One serine, in the loop joining a helix to a strand of the target, lay at the center of this site and touched three binder side chains at once. The target was a peptide ABC transporter from Corynebacterium, possibly a single domain of it, and the binder was a nanobody.

Target sequence: MALERLTVKLHDGAVFYFNAGAALGDPSSRLDLLRDAVDTDSLFRSPDINGNMRQFLGSEVSNYHLD

Starting nanobody: QVQLVETGGGLVQPGGSLRLSCTASGFTFSYYGMNWVRQAPGKGLEWLSGISHDGDNTYYADSVKGRFTISRDNAKNTLYLQMNSLQPDDTAVYFCAKNRASLDDEFGDISKLNYWGQGTQVTVSS

Computed backbone of the complex, before any changes:
Amino acid sequence: MALERLTVKLHDGAVFYFNAGAALGDPSSRLDLLRDAVDTDSLFRSPDINGNMRQFLGSEVSNYHLD
Amino acid sequence: QVQLVETGGGLVQPGGSLRLSCTASGFTFSYYGMNWVRQAPGKGLEWLSGISHDGDNTYYADSVKGRFTISRDNAKNTLYLQMNSLQPDDTAVYFCAKNRASLDDEFGDISKLNYWGQGTQVTVSS
Repeated sequence: MALERLTVKLHDGAVFYFNAGAALGDPSSRLDLLRDAVDTDSLFRSPDINGNMRQFLGSEVSNYHLD
Repeated sequence: QVQLVETGGGLVQPGGSLRLSCTASGFTFSYYGMNWVRQAPGKGLEWLSGISHDGDNTYYADSVKGRFTISRDNAKNTLYLQMNSLQPDDTAVYFCAKNRASLDDEFGDISKLNYWGQGTQVTVSS
């Protein structure tokens, strides 16, 4: 089964890609983690698709979608 | 809407024990580290304890180390503080508070907490 890719675009034009599945060390999906951060203006922290740690505030997110 | 509700405060004699609970809603509890902070009468906020999002790591201020135990139950969206050997200078309003950052950042810095409960009063008096 193919894992969906989570694409996140920030207001400053930056674009990041994450595996949409479980967060590192957790069963929760990264989509759910991001949605929660956007909804509560919390700081989203997650490794991206290449394993690099990324972080940004929910308020910095312009849009996000699954591919 | 994020909501944190503390319960379990009350009046206790010196040397006594209390267990505080904090029930969380409006966010996914298991994504964030959680904290206990207190404010004694006429004093500033004092960070007491923190626990990682998965519960695997716990942290304590020196003033409570060995007497207080933080724990969480992610299935019940609940944070706990077991307080033993209570003394009159433990009298304070006790708050639970949520880390701003998902998947944990540092603990001990109250400026990194984005949501707070309304607090529960603990009074230690003979």

All structures and effects described here came from a computational model, so they are plausible predictions that have not been checked by experiment. Numbering runs sequentially along each chain and follows no antibody scheme.

At the start, that serine, target Ser42, hydrogen-bonded with binder Lys98 and Asn114 and rested against binder Tyr32. The nanobody's CDR1 loop faced the target helix around Asp36, while CDR3 made backbone hydrogen bonds with Leu43 in the target strand.

## Step 1: S102V

S102V, in CDR3, scored above the starting design. The serine had made two hydrogen bonds to the backbone of target Leu43. Valine kept only the backbone-to-backbone one but packed against target Phe44, suggesting that nonpolar contact was worth more here than a hydroxyl. Nearby, binder Asp104 took over from Ala101 in touching target Arg45. The edit was carried forward.

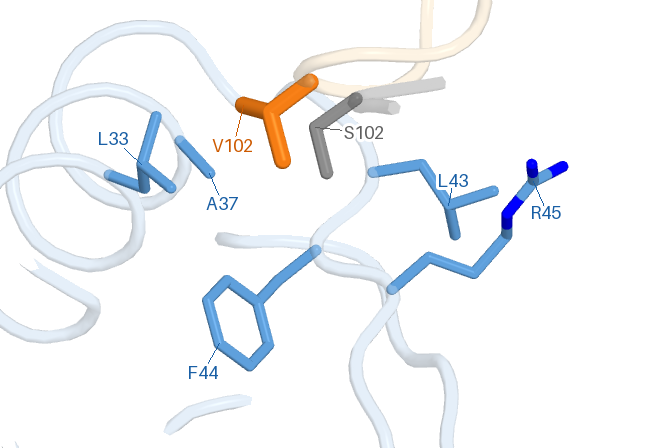
S102V, with the old side chain in gray, the new one in orange, and target residues including Leu33, Leu43 and Phe44 in blue. In every panel, a dashed line is a polar contact in that particular model; the text counts only contacts that most of the models share.

## Step 2: V102Y

V102Y was predicted to diminish binding sharply relative to the best design so far. Valine had fitted against target Phe44 while bonding to the Leu43 backbone, but with tyrosine the nanobody could not be placed reliably. The ring was probably too large for a spot where the two backbones ran so close.

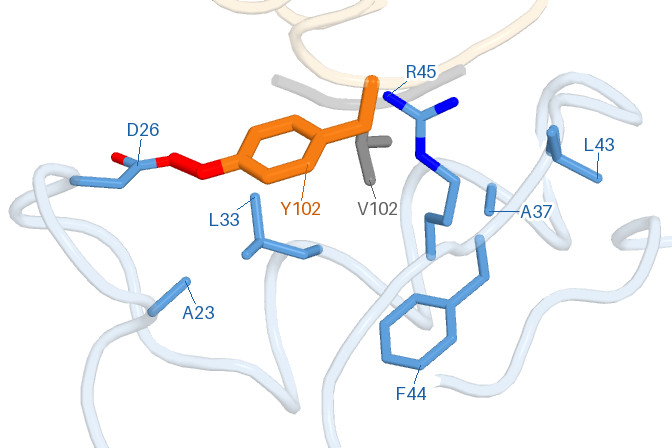
V102Y beside target Leu33, Ala37, Leu43 and Phe44.

## Step 3: Y115S

With Y115S, at the end of CDR3, predicted affinity was much lower. Tyrosine had hydrogen-bonded to the backbone of target Thr40, whereas serine made no lasting contact, presumably because its hydroxyl could not reach as far. Target Ser42 also lost its hydrogen bond with binder Asn114 and gained one with Tyr32. Tyr115 stayed.

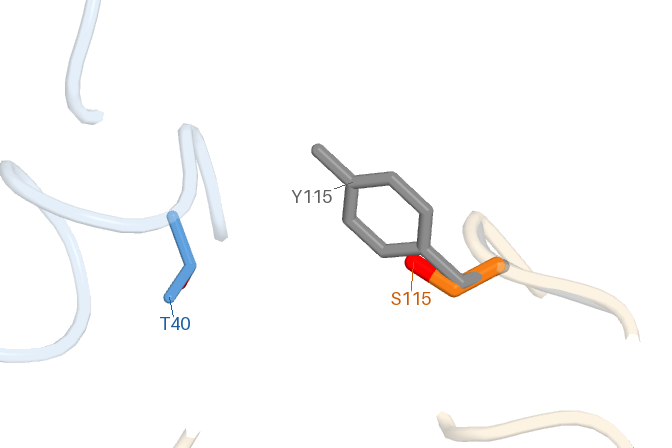
Y115S next to target Thr40.

## Step 4: L103N

The CDR3 edit L103N was inferior by the score. Leucine had lain against target Asp26 and Leu33, and asparagine retained only Leu33. A polar amide was likely a poorer partner for that hydrophobic helix residue, and leucine was kept.

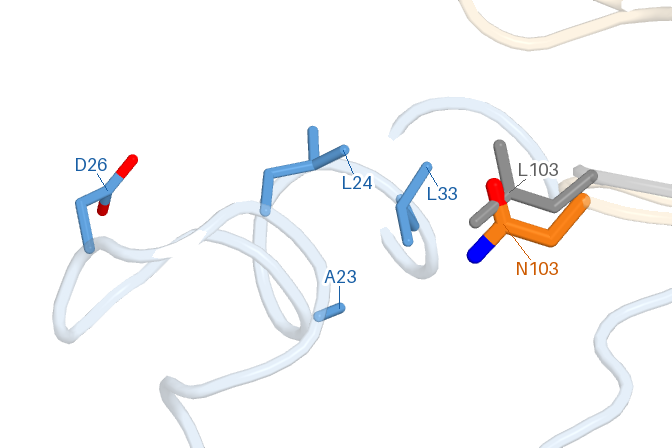
L103N with target Ala23, Leu24, Asp26 and Leu33.

## Step 5: K98M

K98M, at the base of CDR3, scored far below the best design so far. Lysine had donated a hydrogen bond to target Ser42, and the methionine variant had no dependable binding mode. Methionine is nearly as long but lacks the charged amino group, which pointed to that group as the important part.

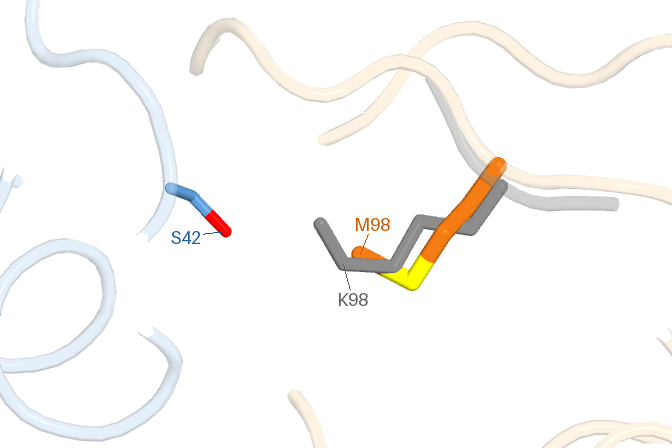
K98M near target Ser42.

## Step 6: Y31K and K98S

Together, Y31K in CDR1 and K98S in CDR3 gave a far lower predicted affinity. Tyr31 had covered target Ser28, Asp32, Leu33 and Asp36, and Lys98 had bonded to Ser42. The new complex was too uncertain for its contacts to be read. A lysine near two aspartates might seem attractive, but its effect could not be separated from the loss of Lys98.

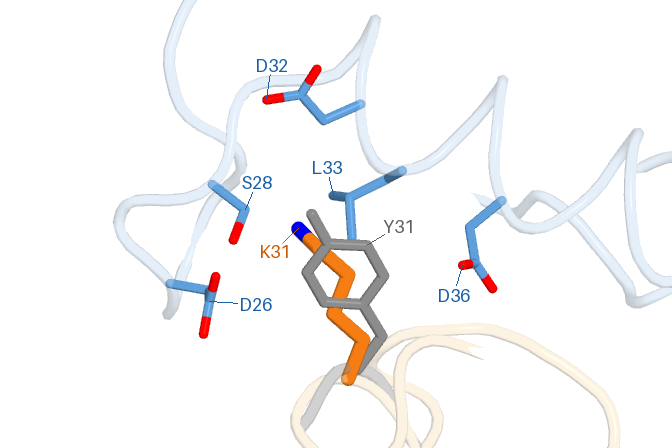
Y31K, overlaid on the earlier design's pose, with target Ser28, Asp32, Leu33 and Asp36.

## Step 7: R100V

R100V, in CDR3, was predicted to boost binding. Arginine had touched target Ser42, Leu43 and Leu57, while valine kept just the packing and backbone hydrogen bond with Leu43. The contacts alone did not explain the gain. One possibility is that valine, being branched at its beta carbon, favored the extended backbone that pairs with a strand. Val100 joined Val102 in the best design so far.

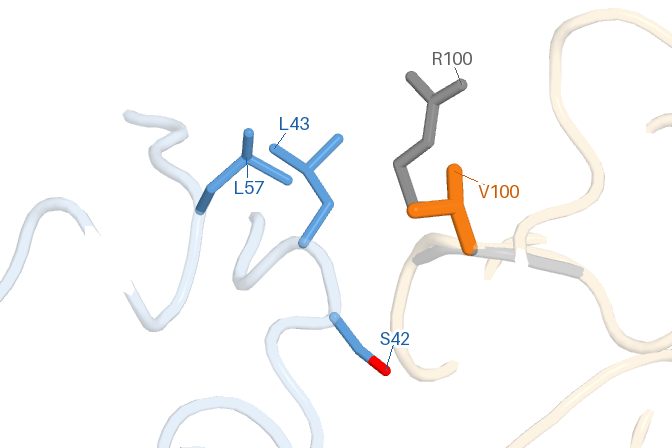
R100V alongside target Ser42, Leu43 and Leu57.

## Step 8: S30R

S30R, in CDR1, left predicted affinity essentially unchanged. Neither serine nor arginine made a persistent contact with the target, so the added charge apparently had no partner. The edit was not kept.

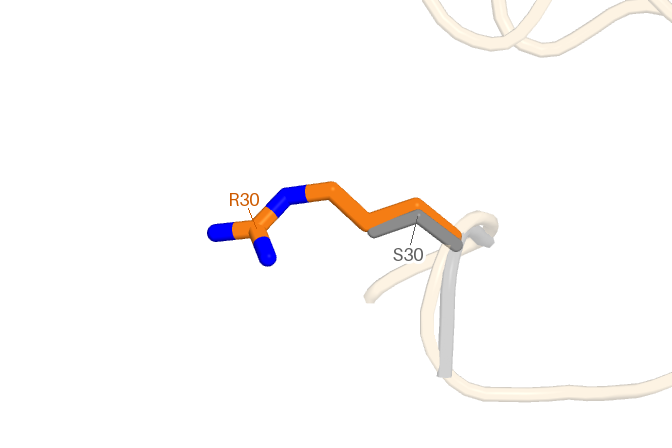
S30R, with no target residue close enough to be drawn.

## Step 9: A101I

A101I, in CDR3, scored below the best design so far. Alanine had touched target Leu43, and isoleucine reached Arg45 as well, but binder Val100 stopped packing against Leu43. The bulkier hydrocarbon may have suited this partly charged surface poorly, though the contacts did not settle the cause.

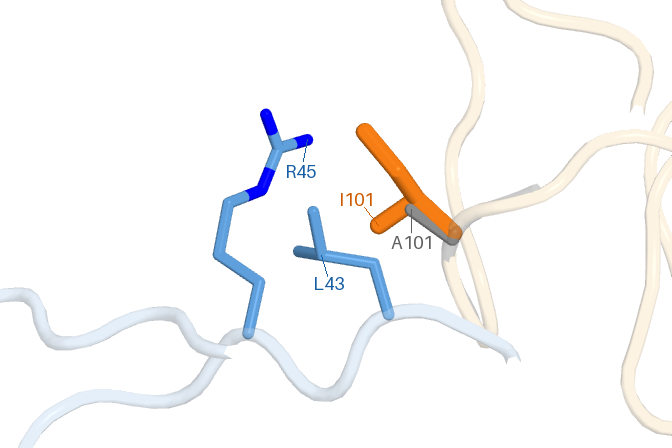
A101I with target Leu43 and Arg45.

## Step 10: T28N and L103S

The pair T28N and L103S was greatly inferior by the score. In CDR1, Thr28 had hydrogen-bonded to target Asp36 through both backbone and side chain, while Leu103 in CDR3 had covered target Asp26 and Leu33. No trustworthy arrangement emerged for the variant. Disturbed hydrogen bonding, lost hydrophobic surface or both could have been responsible.

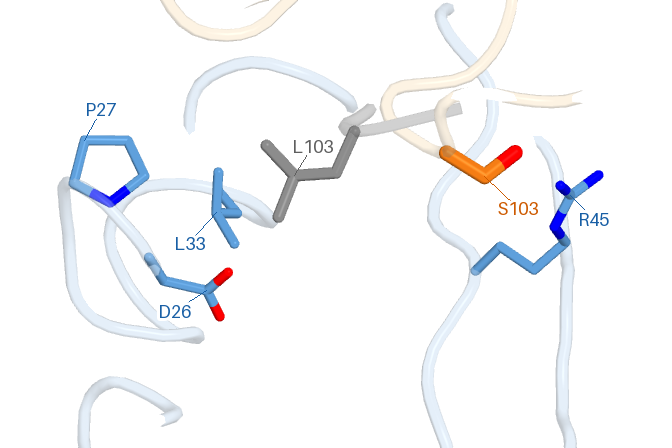
L103S, placed on the earlier design's pose, near target Asp26, Pro27, Leu33 and Arg45.

## Step 11: V102E

Predicted affinity was far lower with V102E. Valine's backbone bond to target Leu43 and packing against Phe44 gave way to a poorly defined complex. Glutamate probably brought a charge into nonpolar surroundings, where it would shed water with little compensation.

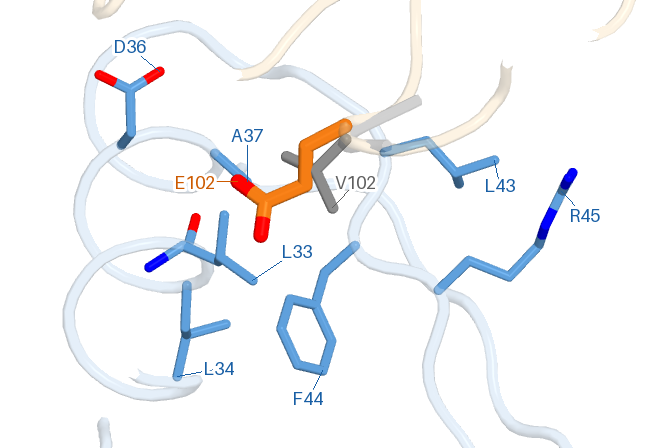
V102E, superimposed on the earlier design's pose, among target Leu33, Ala37, Leu43 and Phe44.

## Step 12: Y31F and A101T

Y31F combined with A101T was superior by the score. Phenylalanine touched the same target residues as tyrosine had, Ser28, Asp32, Leu33 and Asp36, so the hydroxyl seemed unnecessary for that packing. Threonine added target Arg45 to alanine's contact with Leu43, and binder Val100 lost its packing on Leu43.

Isoleucine had made the same exchange in step 9 with the opposite outcome, so reaching Arg45 could not by itself explain the gain. The smaller, more polar threonine may have fitted better, or the benefit may have come from Phe31. Neither edit was tried alone, and both were carried forward.

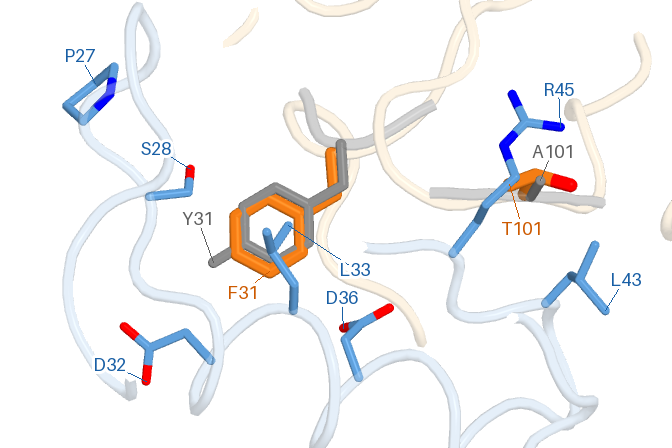
Y31F and A101T with target Ser28, Asp32, Leu33, Asp36, Leu43 and Arg45.

## Step 13: K98L

K98L was predicted to diminish binding severely compared with the updated design. Leucine's side chain could not replace lysine's hydrogen bond to target Ser42, and the model found no convincing placement for the nanobody. As with methionine, a nonpolar group seemed unsuited to this polar spot.

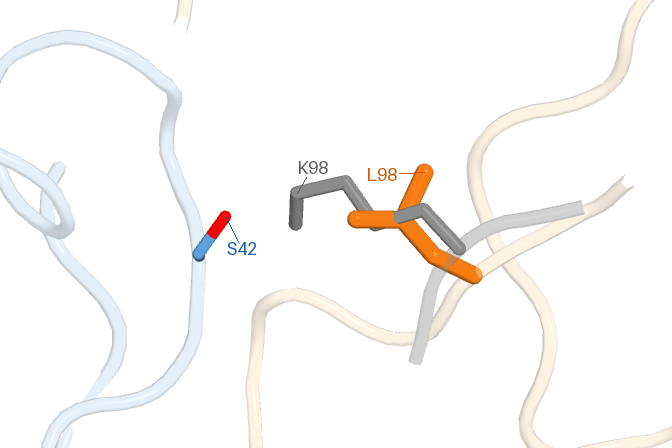
K98L, overlaid on the earlier design's pose, beside target Ser42.

## Step 14: K98T

K98T scored far below the best design so far. In place of a complex with lysine bonded to target Ser42, the prediction gave no settled interface. Threonine can donate a hydrogen bond but is short and neutral, so the position probably needed lysine's reach or charge as well as its polarity.

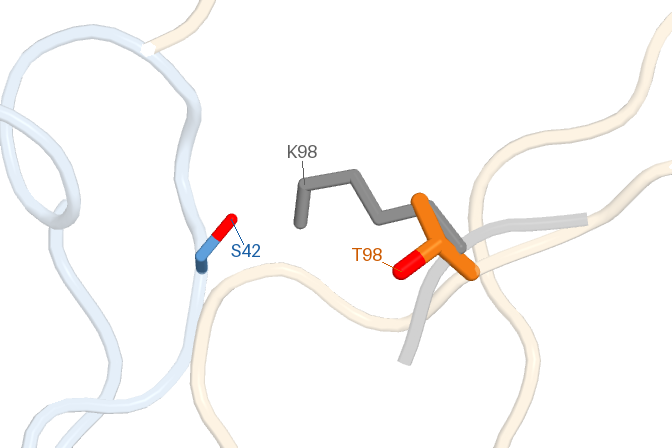
K98T and target Ser42, shown on the earlier design's pose.

## Step 15: F31I

In CDR1, F31I lowered predicted affinity. Isoleucine held on to target Leu33 and Asp36 but lost phenylalanine's contacts with Ser28 and Asp32. A flat ring likely spanned this face of the helix and the adjoining loop better than a compact branched chain did. Phe31 remained.

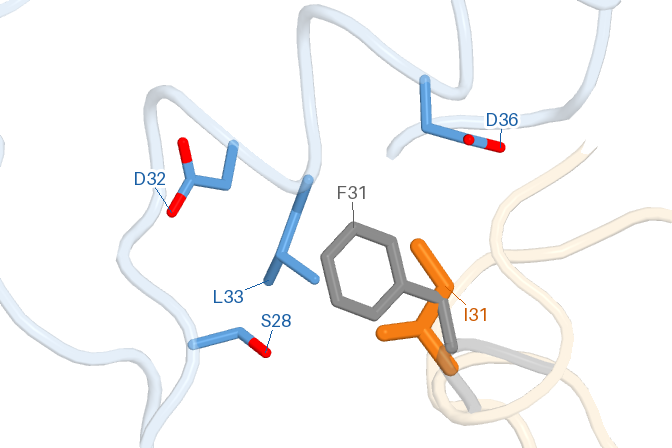
F31I with target Ser28, Asp32, Leu33 and Asp36.

## Step 16: V102F

By the score, V102F was far inferior. Valine by then packed against both target Leu33 and Phe44 while keeping its backbone bond to Leu43, and phenylalanine left the nanobody's position unresolved. Since this ring has no hydroxyl, the result supported bulk as the problem with tyrosine too.

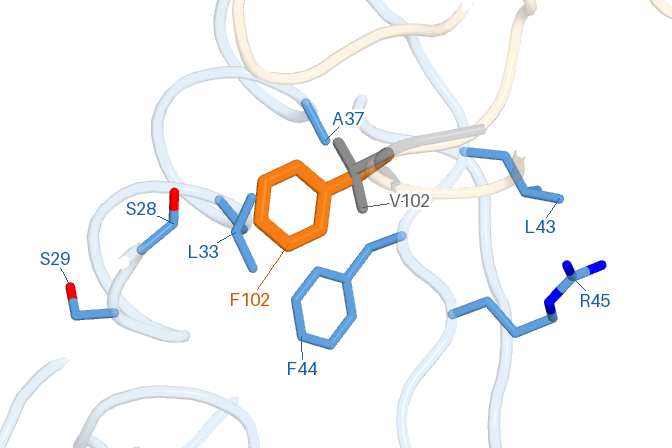
V102F, set on the earlier design's pose, near target Leu33, Ala37, Leu43 and Phe44.

## Step 17: V102D

V102D gave a much lower predicted affinity than the best design so far. Where valine had sat against target Leu33 and Phe44, aspartate yielded no credible complex. It is close to valine in size, so its charge was the likelier difficulty, in line with the glutamate result.

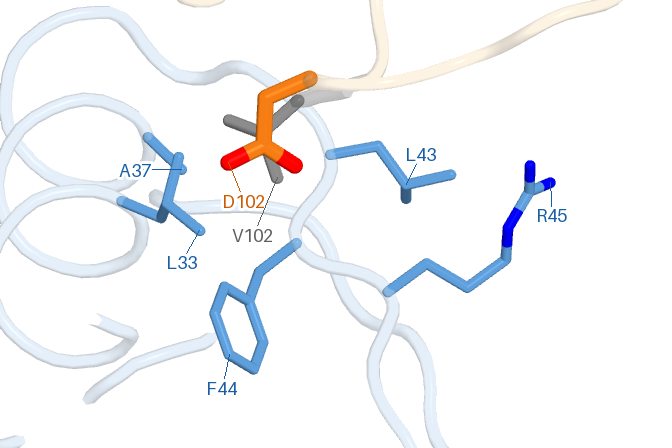
V102D, mapped onto the earlier design's pose, with target Leu33, Ala37, Leu43, Phe44 and Arg45.

## Step 18: Y32N and V102Y

Y32N with V102Y scored far below the best design so far. Tyr32, in CDR1, had hydrogen-bonded to target Asp36 and leaned on Asp36 and Ser42, while Val102 had touched Leu33 and Phe44. The variant could not be positioned with confidence. V102Y alone had already been very costly in step 2, so this pair revealed little about Y32N.

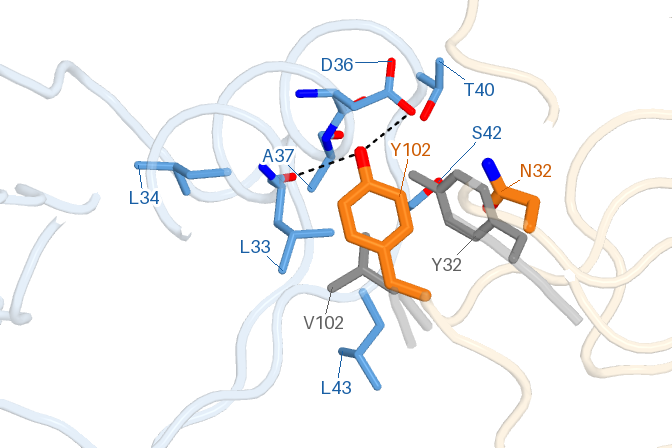
Y32N and V102Y with target Leu33, Asp36, Ala37, Ser42 and Leu43.

## The resulting design

The best design overall was the one from step 12, carrying Y31F, R100V, A101T and S102V. It scored far above the start, and its interface was predicted with confidence.

Final nanobody: QVQLVETGGGLVQPGGSLRLSCTASGFTFSFYGMNWVRQAPGKGLEWLSGISHDGDNTYYADSVKGRFTISRDNAKNTLYLQMNSLQPDDTAVYFCAKNVTVLDDEFGDISKLNYWGQGTQVTVSS

Its modelled contacts also included a hydrogen bond from His53 in CDR2 to target Asp26 and a salt bridge from binder Asp104 to target Arg45.

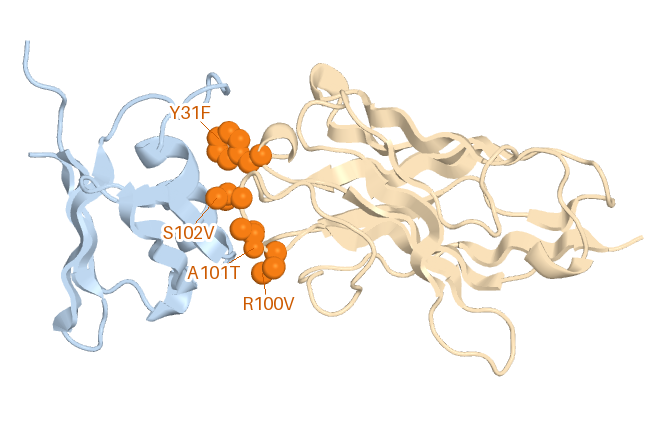
The whole final complex, with the target in pale blue, the binder in pale orange and the side chains that differ from the start as orange spheres.

## What the predictions favored

Along the target strand, the predictions favored backbone pairing with Leu43 through binder positions 100 and 102, with valine at both. Position 102 called for a small nonpolar side chain against target Leu33 and Phe44. Serine was tolerated there, whereas aromatic and acidic residues were heavily penalized. At 101, alanine was preferred to isoleucine, and threonine was supported only in combination with Phe31.

At the target loop, they favored long side chains with hydrogen-bonding tips: binder Lys98 for Ser42 and Tyr115 for the Thr40 backbone. Over the helix, they favored an aromatic ring at binder position 31 and a hydrophobic leucine at 103. Binder Thr28 and Tyr32 supplied hydrogen bonds to target Asp36, although neither was edited alone.

The binder changes to avoid were a ring or negative charge at 102, a nonpolar or short residue at 98, a short one at 115, a polar one at 103, and loss of the ring at 31.